Student: The target is a DUF4143 domain-containing protein from Cyanobacteria bacterium K_Offshore_surface_m2_239.

Target sequence: MDVVIEAGGKLLPIAIKASASPRLADCAHLRTFRADYGSQARASLLLHIGTTMEWLTADVLAVPWWRVL

Starting minibinder: DSAIRKIYSDVLGISSFDPLEFGEALLKVYMEGSIDIELEDGKKIKIRKIKLSDDEKRDFYKLSKDMRKYFKKNSPEAYKRLKSLFDELEKKYQ

All structures and binding effects here are computed, not measured. What do the binder mutations D18N, P19Q and K46S do?

Tutor: Computed binding holds level, so the starting sequence remains the working design. Positions 18 and 19 loosen their hold on target Leu69, while Gln19 hydrogen-bonds to the backbone of target Trp66. Ser46 keeps the backbone pairing with target Glu6, suggesting that the lysine side chain is dispensable.

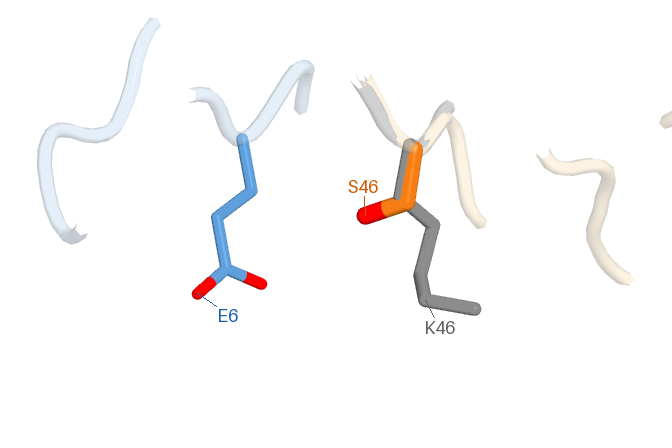
K46S beside target Glu6, with the old side chain gray, the new one orange and the target blue. Throughout, dashed lines are the polar contacts of just the one model drawn; only those that persist from model to model count as bonds in the text.

Student: What about F22M, I45K and K46V?

Tutor: That design is inferior by the score and is dropped. Met22 keeps target Val68 but loses Leu47. In the binder's strand, Lys45 only grazes target Ile5, and Val46 loses the backbone bond to target Glu6. A charge probably suits that hydrophobic spot poorly, though any of these losses could matter.

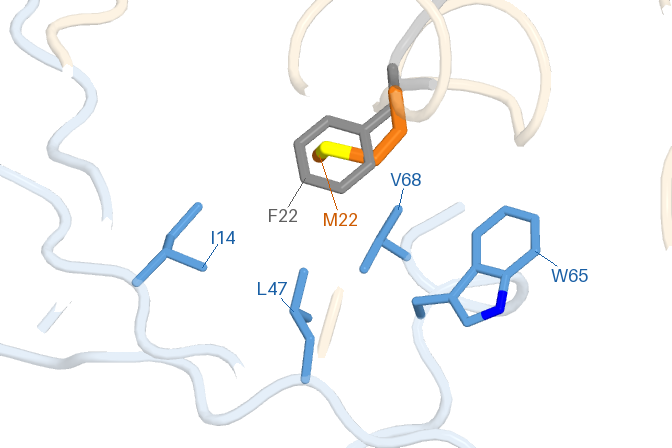
F22M with target Ile14, Leu47, Trp65 and Val68.

Student: And E56D with Y70M?

Tutor: Computed binding hardly moves, and neither is kept. The shorter Asp56 gives up packing and a backbone bond with target Met1, while Met70 covers target Trp65 and Trp66 as tyrosine does.

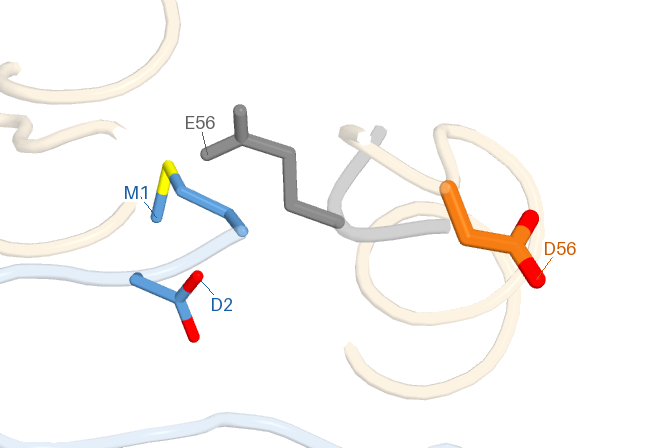
E56D near target Met1 and Asp2.

Student: How do E56A, K57E and D66A fare?

Tutor: Computed binding goes down sharply, so they are discarded. Positions 56 and 57 lose touch with target Met1, and Ala66 loses both the packing against target Ile49 and the hydrogen bond to Trp65. Weakening two sites along one helix may be too much.

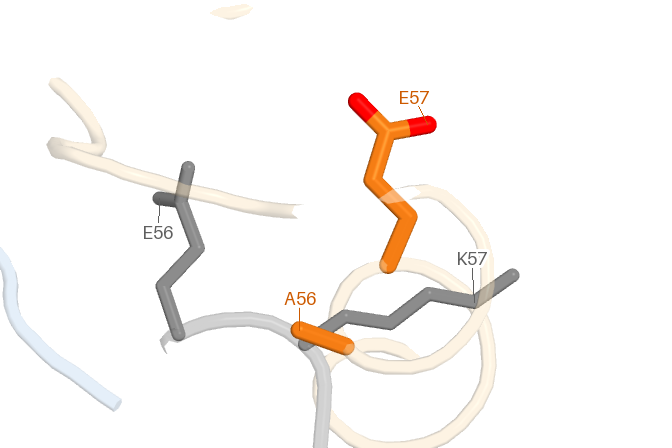
E56A and K57E, with the old binder laid onto the new pose.

Student: What happens with D18I, R48F and D66N?

Tutor: The score is about the same, and the working design stays. Ile18 leaves target Leu69, while Asn66 preserves the contacts with target Ile49 and Trp65. Phe48 forfeits the salt bridge to target Glu6 but keeps its backbone bond to Val4, so the bridge looks optional.

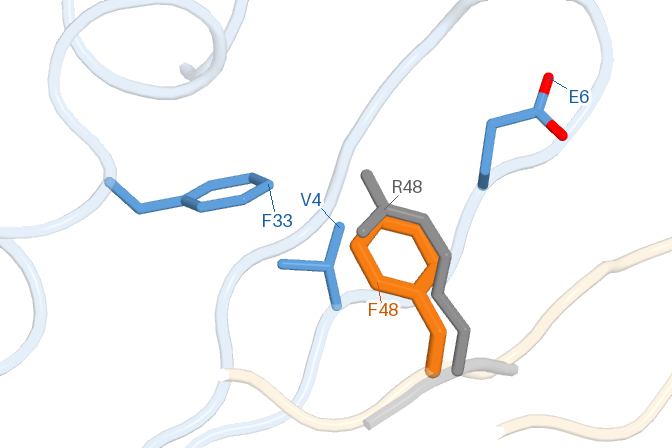
R48F with target Val4, Glu6 and Phe33.

Student: What does the step with E56T and Y70V show?

Tutor: No real change in computed binding, so nothing carries forward. Thr56 retains the contacts with target Met1 and adds a hydrogen bond to its backbone. The smaller Val70 reaches target Trp65 but no longer Trp66.

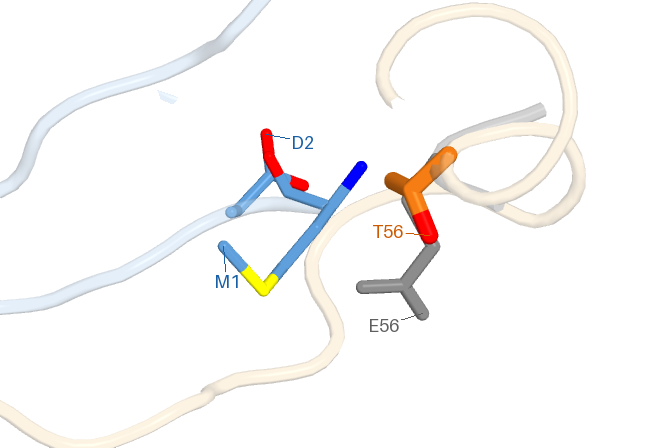
E56T beside target Met1 and Asp2.

Student: And V29L with D59I?

Tutor: This pair is far inferior by the score and is left behind. Leu29 shifts from target Met1 to Val3. Ile59 still touches target Ile16 and Ala18, but loses Lys17 and the hydrogen bond to Ala18's backbone. A hydrocarbon side chain cannot make that bond, which may explain part of the drop.

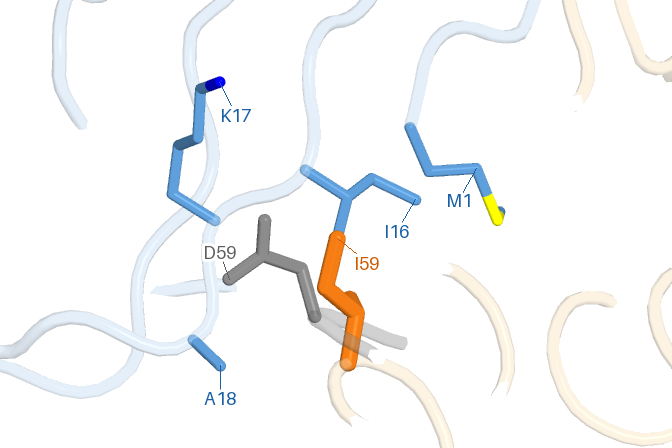
D59I among target Met1, Ile16, Lys17 and Ala18.

Student: What comes of S16V, D18L and K49Y?

Tutor: Computed binding stays roughly even, and none is adopted. Val16 settles against target Leu69 as position 18 eases away, perhaps a fair trade. Tyr49 only brushes target Met1, where the lysine makes closer contact.

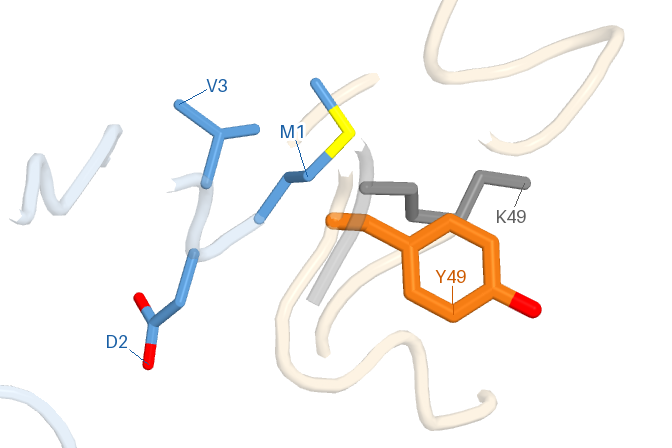
K49Y near target Met1, Asp2 and Val3.

Student: How about D1S, A3I and E56L?

Tutor: Computed binding goes up, and this becomes the working design. Ser1 exchanges a salt bridge with target Arg67 for a hydrogen bond to Leu69's backbone. Ile3 rests on target Met53, which alanine scarcely reaches. Leu56 keeps the packing and backbone bond with target Met1 while removing a negative charge near target Asp2. Each could help, but charge relief may not suffice, since the Thr56 design shows no gain.

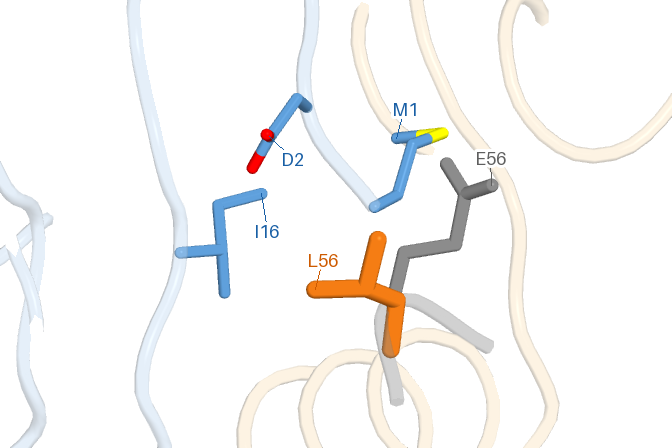
E56L with target Met1, Asp2 and Ile16.

Student: From there, what do D10E and D59F do?

Tutor: They send computed binding down steeply and are rejected. Position 10 stays at the fringe of target Arg42. Phe59 abandons the aspartate's salt bridge to target Lys17 and hydrogen bond to Ala18, lying instead against Ile16, Leu47, Ile49 and Trp65. Extra hydrophobic contact apparently cannot replace that polar anchor, though position 59 is not changed alone.

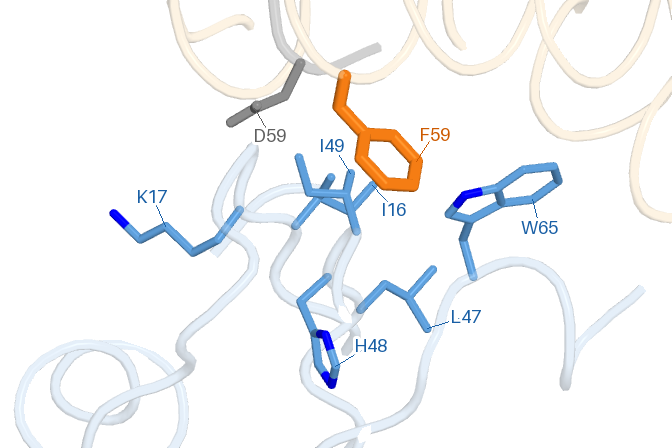
D59F with target Ile16, Lys17, Leu47, Ile49 and Trp65, the old binder laid onto the new pose.

Student: And L26I with K62E?

Tutor: By the score it is about a tie, so the working design stands. Ile26 still meets target Val3, and Glu62 still meets target Ala18. That alanine contact seems indifferent to the charge reversal.

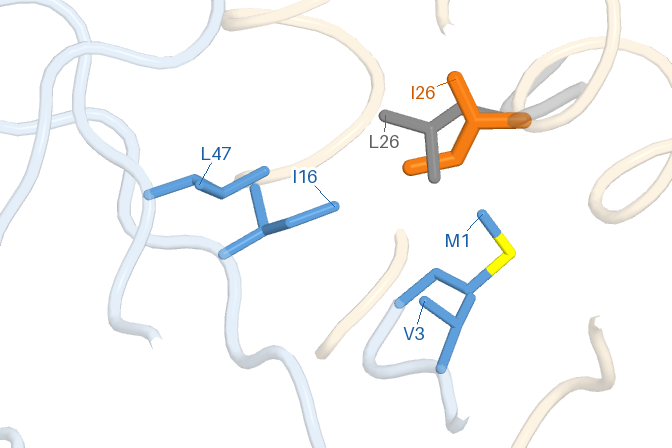
L26I among target Met1, Val3, Ile16 and Leu47.

Student: What about V11D, I47F and R48T?

Tutor: Computed binding is essentially unchanged, and they are set aside. Asp11 swaps packing against target Leu12 for a hydrogen bond to Ala43's backbone. Phe47 still covers target Val3 and Ile5. Thr48 retains only its backbone bond to target Val4, again suggesting that strand pairing matters more than the salt bridge.

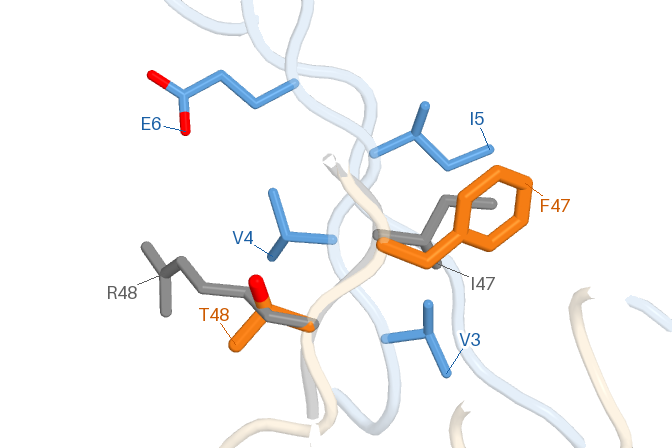
R48T and I47F along target Val3, Val4, Ile5 and Glu6.

Student: How does the step with I3W, K46Y and Y70F turn out?

Tutor: Computed binding goes down, so none is retained. Trp3 loses target Met53 and finds no stable partner. Tyr46 keeps its backbone bond to target Glu6 but loses the packing, and binder Arg48 also lets go of Glu6. Phe70 still contacts both target tryptophans, while binder Ile47 loses target Val3. No single cause is isolated.

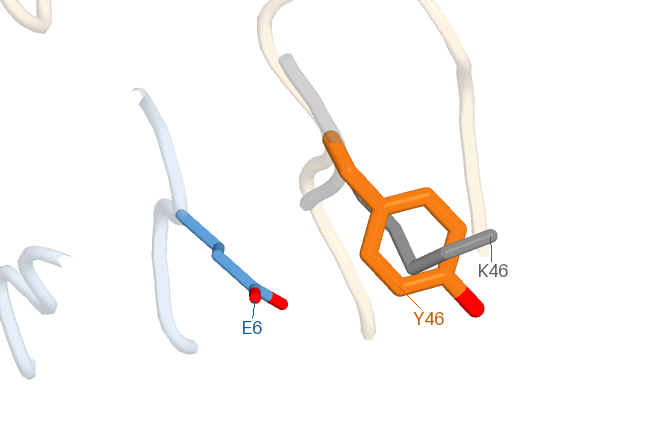
K46Y beside target Glu6.

Student: And I3W alongside D18M and P19Y?

Tutor: This scores about level with the working design, which stays. Here Trp3 lies against target Met53, Trp55 and Leu61, so tryptophan can fit and need not be the cause of the previous drop. Met18 leaves target Leu69, while Tyr19 maintains contact with it.

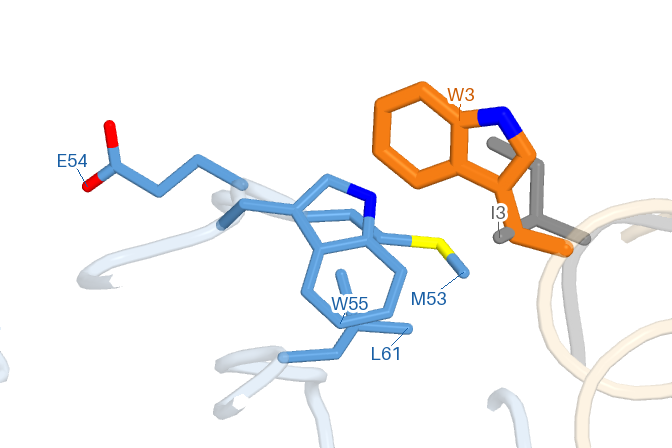
I3W with target Met53, Glu54, Trp55 and Leu61.

Student: What do D66N and N74I change?

Tutor: Very little in computed binding, and neither carries forward. Asn66 again touches target Ile49 and hydrogen-bonds to Trp65, suggesting that a neutral polar group is enough. Position 74 has no lasting target contact with either residue.

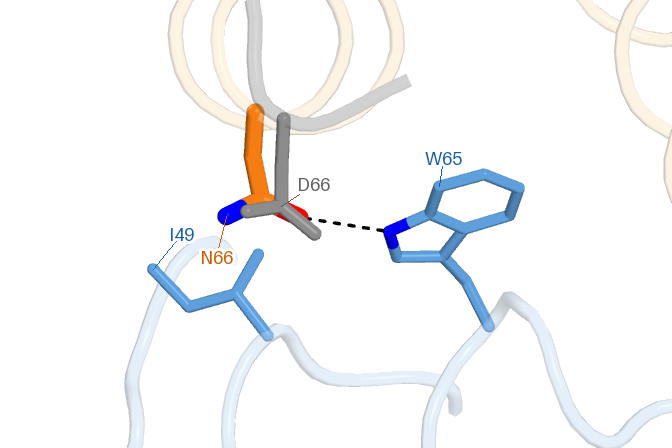
D66N beside target Ile49 and Trp65.

Student: What about I7M with P19Q?

Tutor: The pair is superior by the score and enters the working design. Flexible Met7 keeps target Trp55 and Leu61 and trades Leu12 for Leu45. Gln19 stays against target Leu69 and adds a hydrogen bond to Trp66's backbone, which proline cannot donate. Elsewhere, binder Leu52 gains contacts with target His29 and Phe33, while binder Asp59 loses its salt bridge. P19Q also appears in the neutral first step, so the gain may depend on Met7 or the changed background.

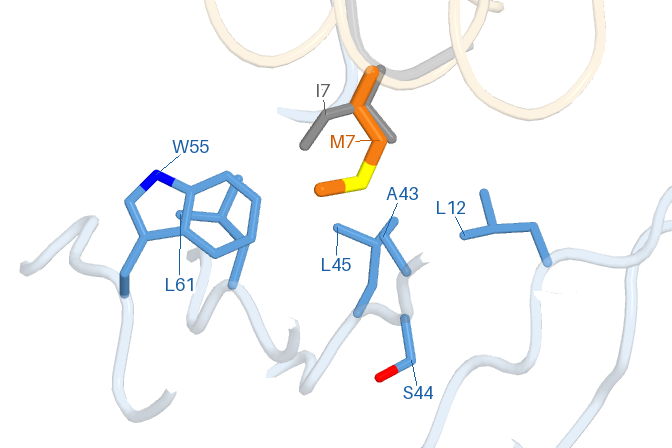
I7M among target Leu12, Leu45, Trp55 and Leu61.

Student: And I47V, R48K and S53P?

Tutor: Computed binding goes down a long way, and they are dropped. The smaller Val47 holds target Ile5 but loses Val3, and Pro53 loses the serine's contact with target His29. Lys48 preserves the backbone bond to target Val4 and the salt bridge to Glu6, making lost bulk at 47 or a stiffened loop at 53 likelier causes.

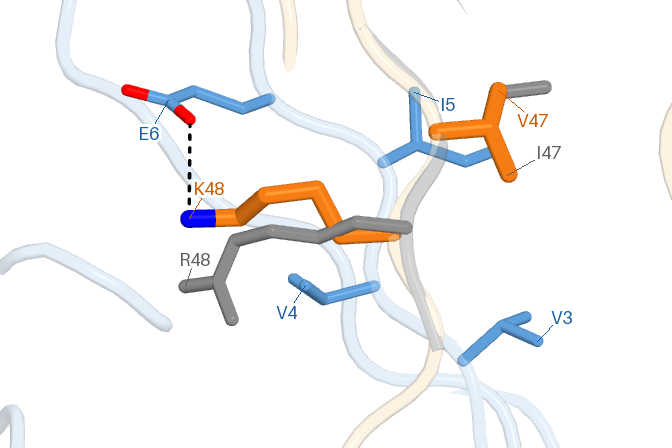
R48K and I47V along target Val3, Val4, Ile5 and Glu6.

Student: Which design comes out best overall?

Tutor: The one carrying D1S, A3I, I7M, P19Q and E56L. It is superior to the start by the score, and its interface is predicted with confidence.

Its sequence: SSIIRKMYSDVLGISSFDQLEFGEALLKVYMEGSIDIELEDGKKIKIRKIKLSDDLKRDFYKLSKDMRKYFKKNSPEAYKRLKSLFDELEKKYQ

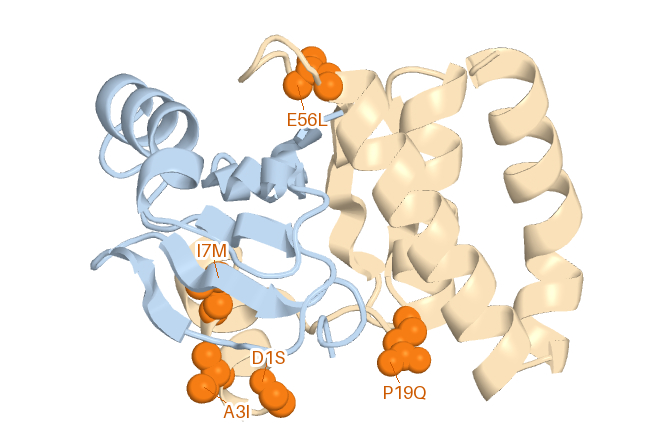
The final complex, with the target pale blue, the binder pale orange and side chains that differ from the start as orange spheres.

Student: So what does this target want from a binder?

Tutor: The predictions favor a strand whose backbone at binder positions 46, 48 and 50 pairs with target Glu6, Val4 and Asp2. Side chains at 46 and 48 can vary, whereas 45 and 47 seem to need sizeable hydrophobic residues over target Ile5 and Val3.

They also favor nonpolar packing: binder Ile3 and Met7 on the target patch of Leu45, Met53, Trp55 and Leu61, binder Phe22 on target Leu47 and Val68, and binder Leu56 on target Met1. Among these belong polar side chains that hydrogen-bond: Gln19 to target Trp66, Asp59 to target Ala18, and Asp66 or Asn66 to target Trp65. Binder positions 18 and 70 look tolerant.

The predictions argue against hydrophobic residues at 59, alanines at 56 and 66, a charge at 45, less bulk at 22 or 47, and proline at 53. Because the mutations come in groups, each of these preferences is an inference.